Engineer: The target is the BDI-0842-like domain-containing protein from Bacteroidales: MKKILFLMTIIIAFSCGGGKTEVIGADKYIDTITGFSCEKAAVTDNGFLVIAIDADSDSGYDMLASQFLEEAKKEGVSGLKGVLIVDIKNAKFEQGAVVGKRIGKAYK

The starting antibody Fv, with its heavy (HC) and light (LC) chains each numbered sequentially, is: VH: QVQLVQSGAEVKKPGSSVKVSCKASGYTFRRSSDHWVRQAPGQGLEWIGVIVPNNGFTAYNQKFKGRATITADKSTSTAYMELSSLRSEDTAVYYCARLERSSDYYGPITVVWGQGTLVTVSS VL: QIQLTQSPSSLSASVGDRVTITCSASSSVGYKYWYQQKPGKAPKAWIYKRTNLFSGVPSRFSGSGSGTDYTLTISSLQPEDFATYYCQQNGFNFVTFGGGTKVEIK

Analyst: Every structure and binding outcome here is a prediction, with no measurement behind it.

Engineer: Would HC N55S with LC N90E hurt the predicted grip on the target?

Analyst: No, binding should hold steady, so the start remains the reference, our running best. The serine keeps the hydrogen bond to target T32 but lets go of K28. The glutamate rests against target F36 instead of bonding to its backbone. A new hydrogen bond from HC Y105 to target D54 may offset these losses.

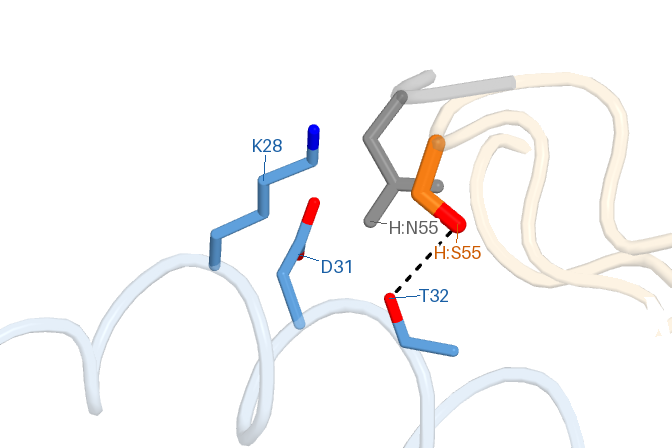
HC N55S near target K28, D31 and T32, with the old side chain gray, the new one orange and target residues blue. In every panel, a dashed line is a polar contact in that particular model; the text counts only contacts that most of the models share.

Engineer: Is LC V29L worse than the reference?

Analyst: No, it is predicted to be equivalent, and valine stays. The longer leucine reaches target M63 as well as L64, with no evident benefit.

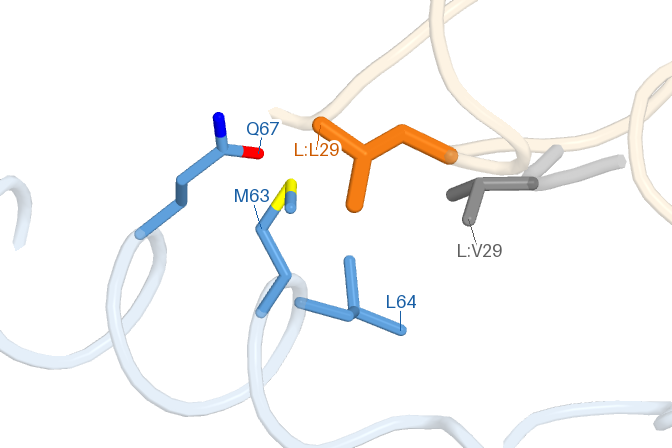
LC V29L beside target M63, L64 and Q67.

Engineer: Is LC K49R a gain or a loss?

Analyst: A large predicted gain, and it becomes the reference. Both side chains form salt bridges with target E39 and D54. The additions are elsewhere: HC R101 bonds to the backbone of target F36 and C38, and HC Y106 meets target D54. Arginine's broad charged tip may settle this acidic patch in a way that helps the heavy chain fit.

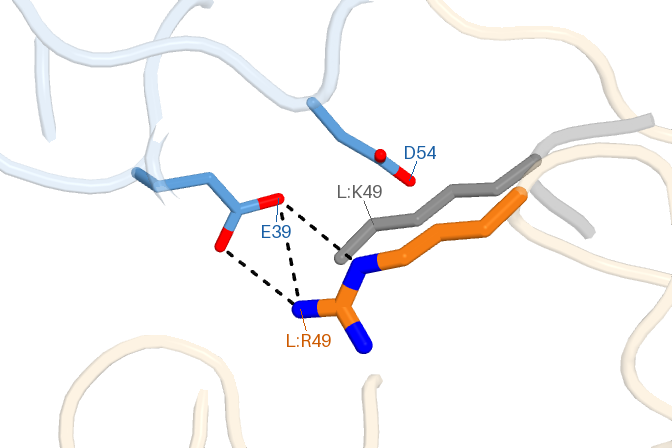
LC K49R with target E39 and D54.

Engineer: Would LC R49P weaken modelled binding?

Analyst: Yes, greatly. Proline has no charge, loses both salt bridges and only grazes target D54. LC R50 picks up that aspartate but sits near target K89, where like charges probably repel.

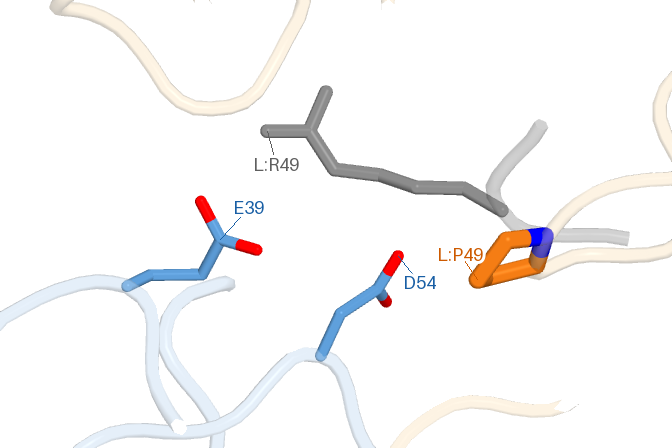
LC R49P with target E39 and D54.

Engineer: Is HC R31L with HC F57M worse than the reference?

Analyst: Yes, far worse in the prediction. Leucine loses the arginine's contact with target T34. The phenylalanine lies against target T32, F36 and E75, whereas methionine just brushes T32. Either replacement could be responsible.

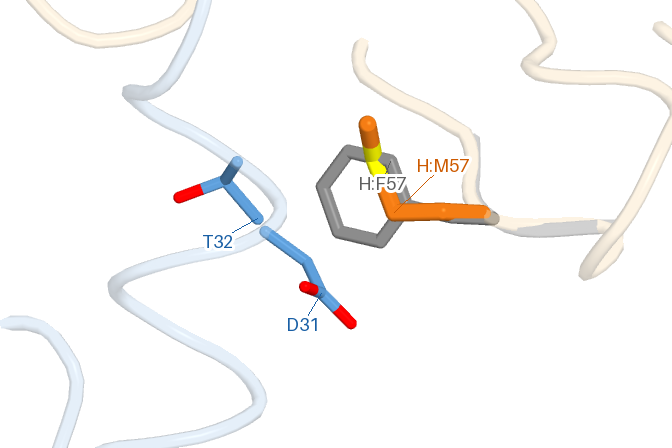
HC F57M near target D31 and T32, with the old binder laid onto the new pose.

Engineer: Is HC Y105D with LC N90E a gain or a loss?

Analyst: A predicted gain, and both carry forward. Aspartate keeps the tyrosine's contact with target K40 and adds a salt bridge, while the glutamate again trades a backbone bond for packing against target F36. HC N54 also bonds to target D31. The new charge pair is a plausible cause, though this trial does not isolate it.

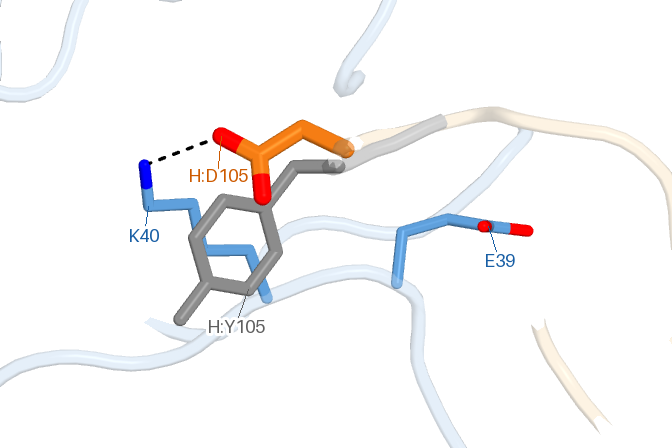
HC Y105D beside target E39 and K40.

Engineer: Would HC N55R with LC F94S loosen the predicted grip?

Analyst: No, it is expected to improve, and this becomes the reference. Arginine gives up the hydrogen bond to target T32, stays against K28 and forms a salt bridge with D31. LC position 94 has no lasting contact before or after, and LC F92 loses its backbone bond to target S37. The salt bridge may explain the gain, but an indirect effect of the serine is possible.

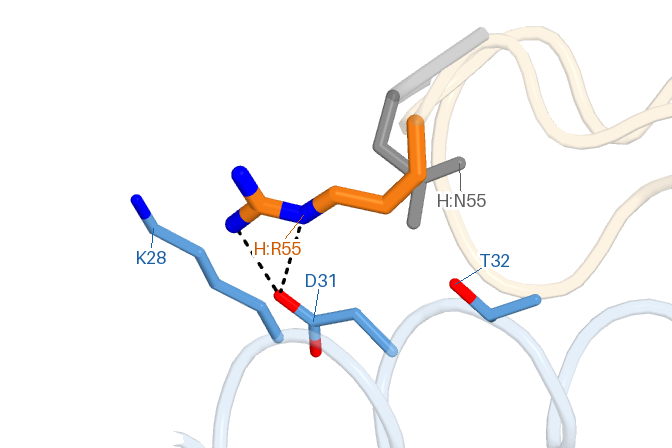
HC N55R among target K28, D31 and T32.

Engineer: Is HC R31S worse than this reference?

Analyst: Yes, computed binding is much weaker. Arginine bonds to the backbone of target E39, which serine seems too short to reach. The binder shifts, and HC R30 loses its salt bridge to target D31.

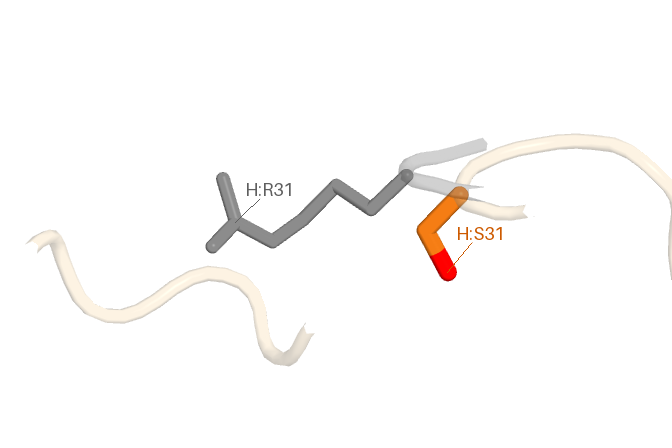
HC R31S, with the old binder laid onto the new pose and no target residue close enough to draw.

Engineer: Does HC F57A with LC F92I come out ahead or behind?

Analyst: Far behind, with no reliable binding arrangement predicted. In the reference, HC F57 covers target T32, F36, E71 and E75, and LC F92 covers target L64, Q67, F68 and E71. Smaller side chains probably cannot fill the space these rings leave.

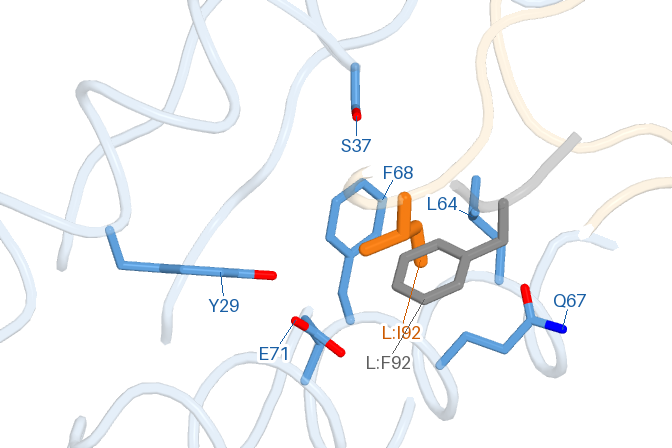
LC F92I with target Y29, S37, L64, Q67, F68 and E71.

Engineer: Would HC R55Y with HC R101Q hurt predicted binding?

Analyst: Yes, severely. Tyrosine still lies against target K28 and D31, and adds T32, but cannot form the salt bridge. Glutamine rests on target G35, losing the arginine's bridge to E39 and its backbone bonds to F36 and C38. Neutral side chains seem to serve these acidic sites poorly.

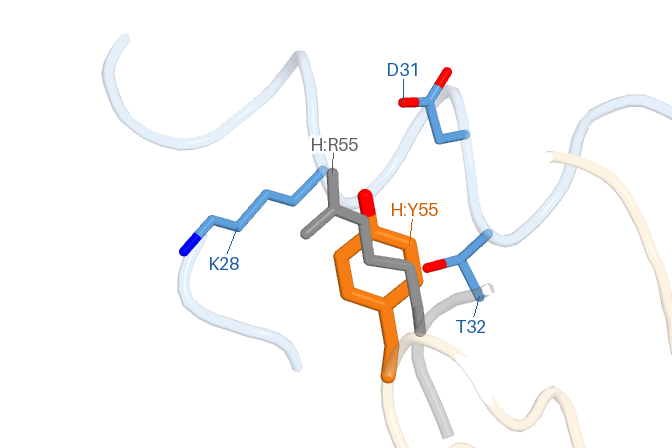
HC R55Y near target K28, D31 and T32.

Engineer: Is HC Y106W with LC E90D worse than the reference?

Analyst: Yes, it is modelled as far worse. Tryptophan touches the same target residues, E39, D54, I88 and K89, but loses tyrosine's hydrogen bond to D54. The shorter aspartate still meets target F36. Although both replacements are conservative, the binder shifts, and the cause cannot be assigned to either alone.

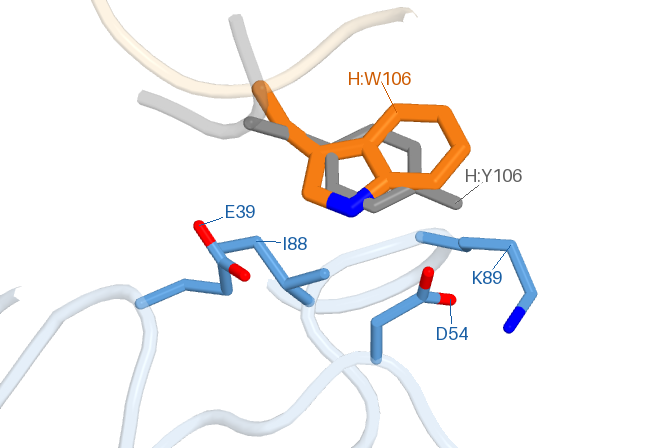
HC Y106W among target E39, D54, I88 and K89.

Engineer: Is HC D105Y with LC E90K a gain or a loss?

Analyst: A large predicted loss, with the binder's placement uncertain. Tyrosine cannot keep the salt bridge to target K40, and lysine reverses the charge beside target F36. Earlier references accommodate that tyrosine, so suspicion leans toward the lysine or the combination.

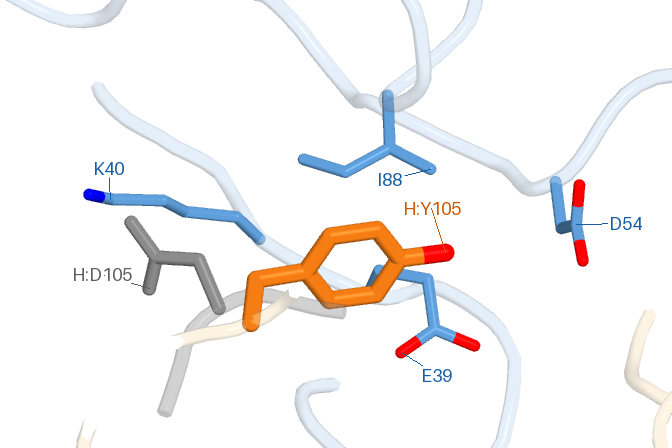
HC D105Y with target E39, K40, D54 and I88.

Engineer: Would HC R101V with LC F92Q weaken the modelled grip?

Analyst: Yes, sharply, and no convincing complex emerges. Valine cannot reproduce arginine's polar bonds to target F36, C38 and E39. Glutamine puts a polar group where the ring meets target L64 and F68. Both plausibly contribute.

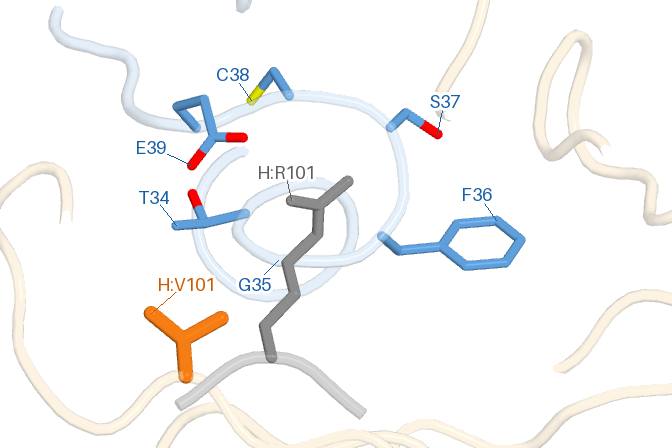
HC R101V along target T34 through E39.

Engineer: Is HC F57A with LC R49K worse than the reference?

Analyst: Yes, by a wide computed margin. Alanine retains only a trace of the ring's contact, at target T32. Lysine keeps the bridge to target E39 but leaves D54, and HC R101 loses its backbone bond to target F36. That fits the earlier preference for arginine at LC 49, although the missing ring may matter too.

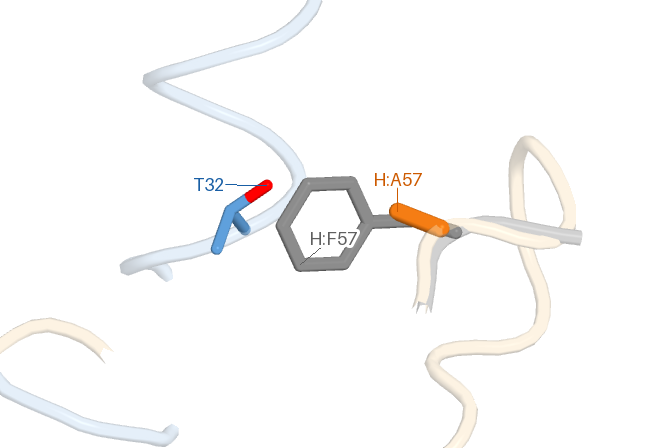
HC F57A near target T32, with the old binder laid onto the new pose.

Engineer: Is HC H35M with LC V29F a gain or a loss?

Analyst: A large predicted loss. Methionine drops histidine's faint contact with target F36, while phenylalanine adds target I53 to Y61 and L64. Elsewhere, HC F57 leaves target E75 and HC R101 loses its bond to target C38. These modest changes do not fully explain the drop.

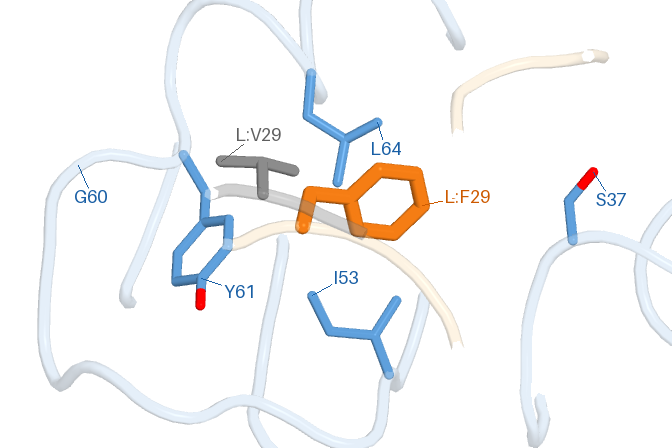
LC V29F with target S37, I53, G60, Y61 and L64.

Engineer: Would HC V50K with HC R101E hurt predicted binding?

Analyst: Yes, badly, leaving no dependable pose. Lysine brings a charge to where valine meets the ring of target F36. Glutamate replaces the positive partner of target E39 with a negative one, which likely repels it.

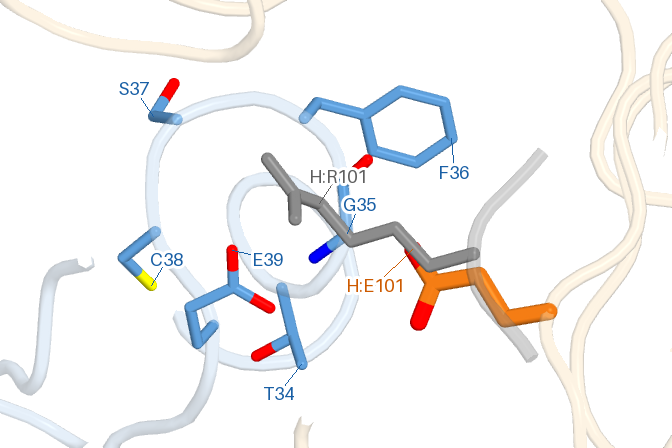
HC R101E along target T34 through E39.

Engineer: Is HC D105S with LC S28R worse than the reference?

Analyst: Yes, it is predicted to be far worse. Serine cannot keep the salt bridge to target K40. LC S28 only skims target D56, and the new complex is too uncertain to show what arginine does there.

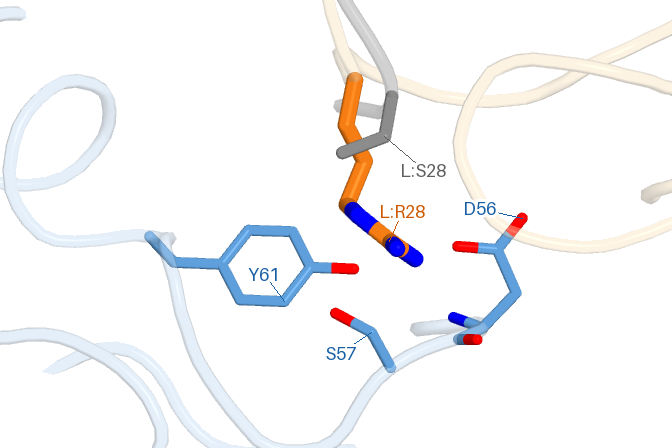
LC S28R near target D56, S57 and Y61, with the variant laid onto the earlier design's pose.

Engineer: Is HC S33D with LC E90L a gain or a loss?

Analyst: A large loss in modelled binding. The serine bonds to the backbone of target G35 and nestles against F36; aspartate holds neither, perhaps because it is larger and charged. Leucine still touches target F36, but the binder shifts, and HC R30, R31 and V52 lose contacts.

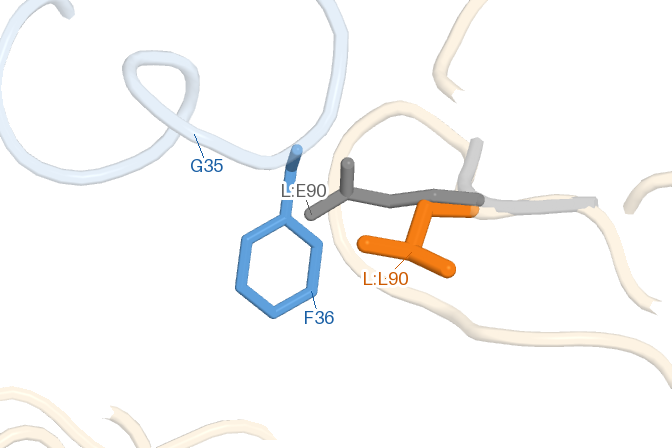
LC E90L near target G35 and F36, with the old binder laid onto the new pose.

Engineer: Which design ranks best overall?

Analyst: The one carrying HC N55R and Y105D with LC K49R, N90E and F94S. It has a confidently modelled interface and is predicted to bind far better than the start. Its sequence is: VH: QVQLVQSGAEVKKPGSSVKVSCKASGYTFRRSSDHWVRQAPGQGLEWIGVIVPNRGFTAYNQKFKGRATITADKSTSTAYMELSSLRSEDTAVYYCARLERSSDDYGPITVVWGQGTLVTVSS VL: QIQLTQSPSSLSASVGDRVTITCSASSSVGYKYWYQQKPGKAPKAWIYRRTNLFSGVPSRFSGSGSGTDYTLTISSLQPEDFATYYCQQEGFNSVTFGGGTKVEIK

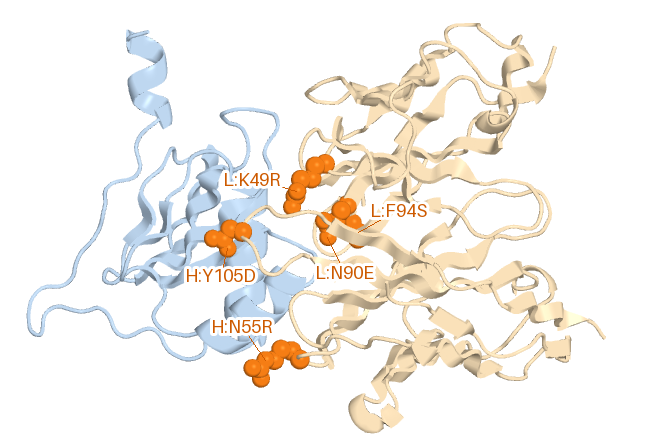
The final complex, with the target pale blue, the binder pale orange and side chains that differ from the start as orange spheres.

Engineer: What does this target want from a binder?

Analyst: The predictions favor positive side chains facing its acids: HC R30 and R55 at target D31, HC R101 and LC R49 at target E39, and LC K32 and R50 at target D56. HC D105 supplies the opposite charge for target K40. The clearest evidence, from single replacements, supports arginine at LC 49, where even lysine falls well short, and at HC 31, which reaches the backbone of target E39.

They also favor aromatic rings at HC 57 and LC 92 against the target's helices, and a tyrosine at HC 106 bonding to target D54. Small HC S33, nonpolar HC V50 and V52, and LC E90 surround target F36. These preferences rest on contacts and paired replacements, so they are less certain individually. The predictions argue against shrinking the rings, neutralizing or reversing the paired charges, or putting charge at HC 33 or 50, and they show no benefit from extra bulk at LC 29.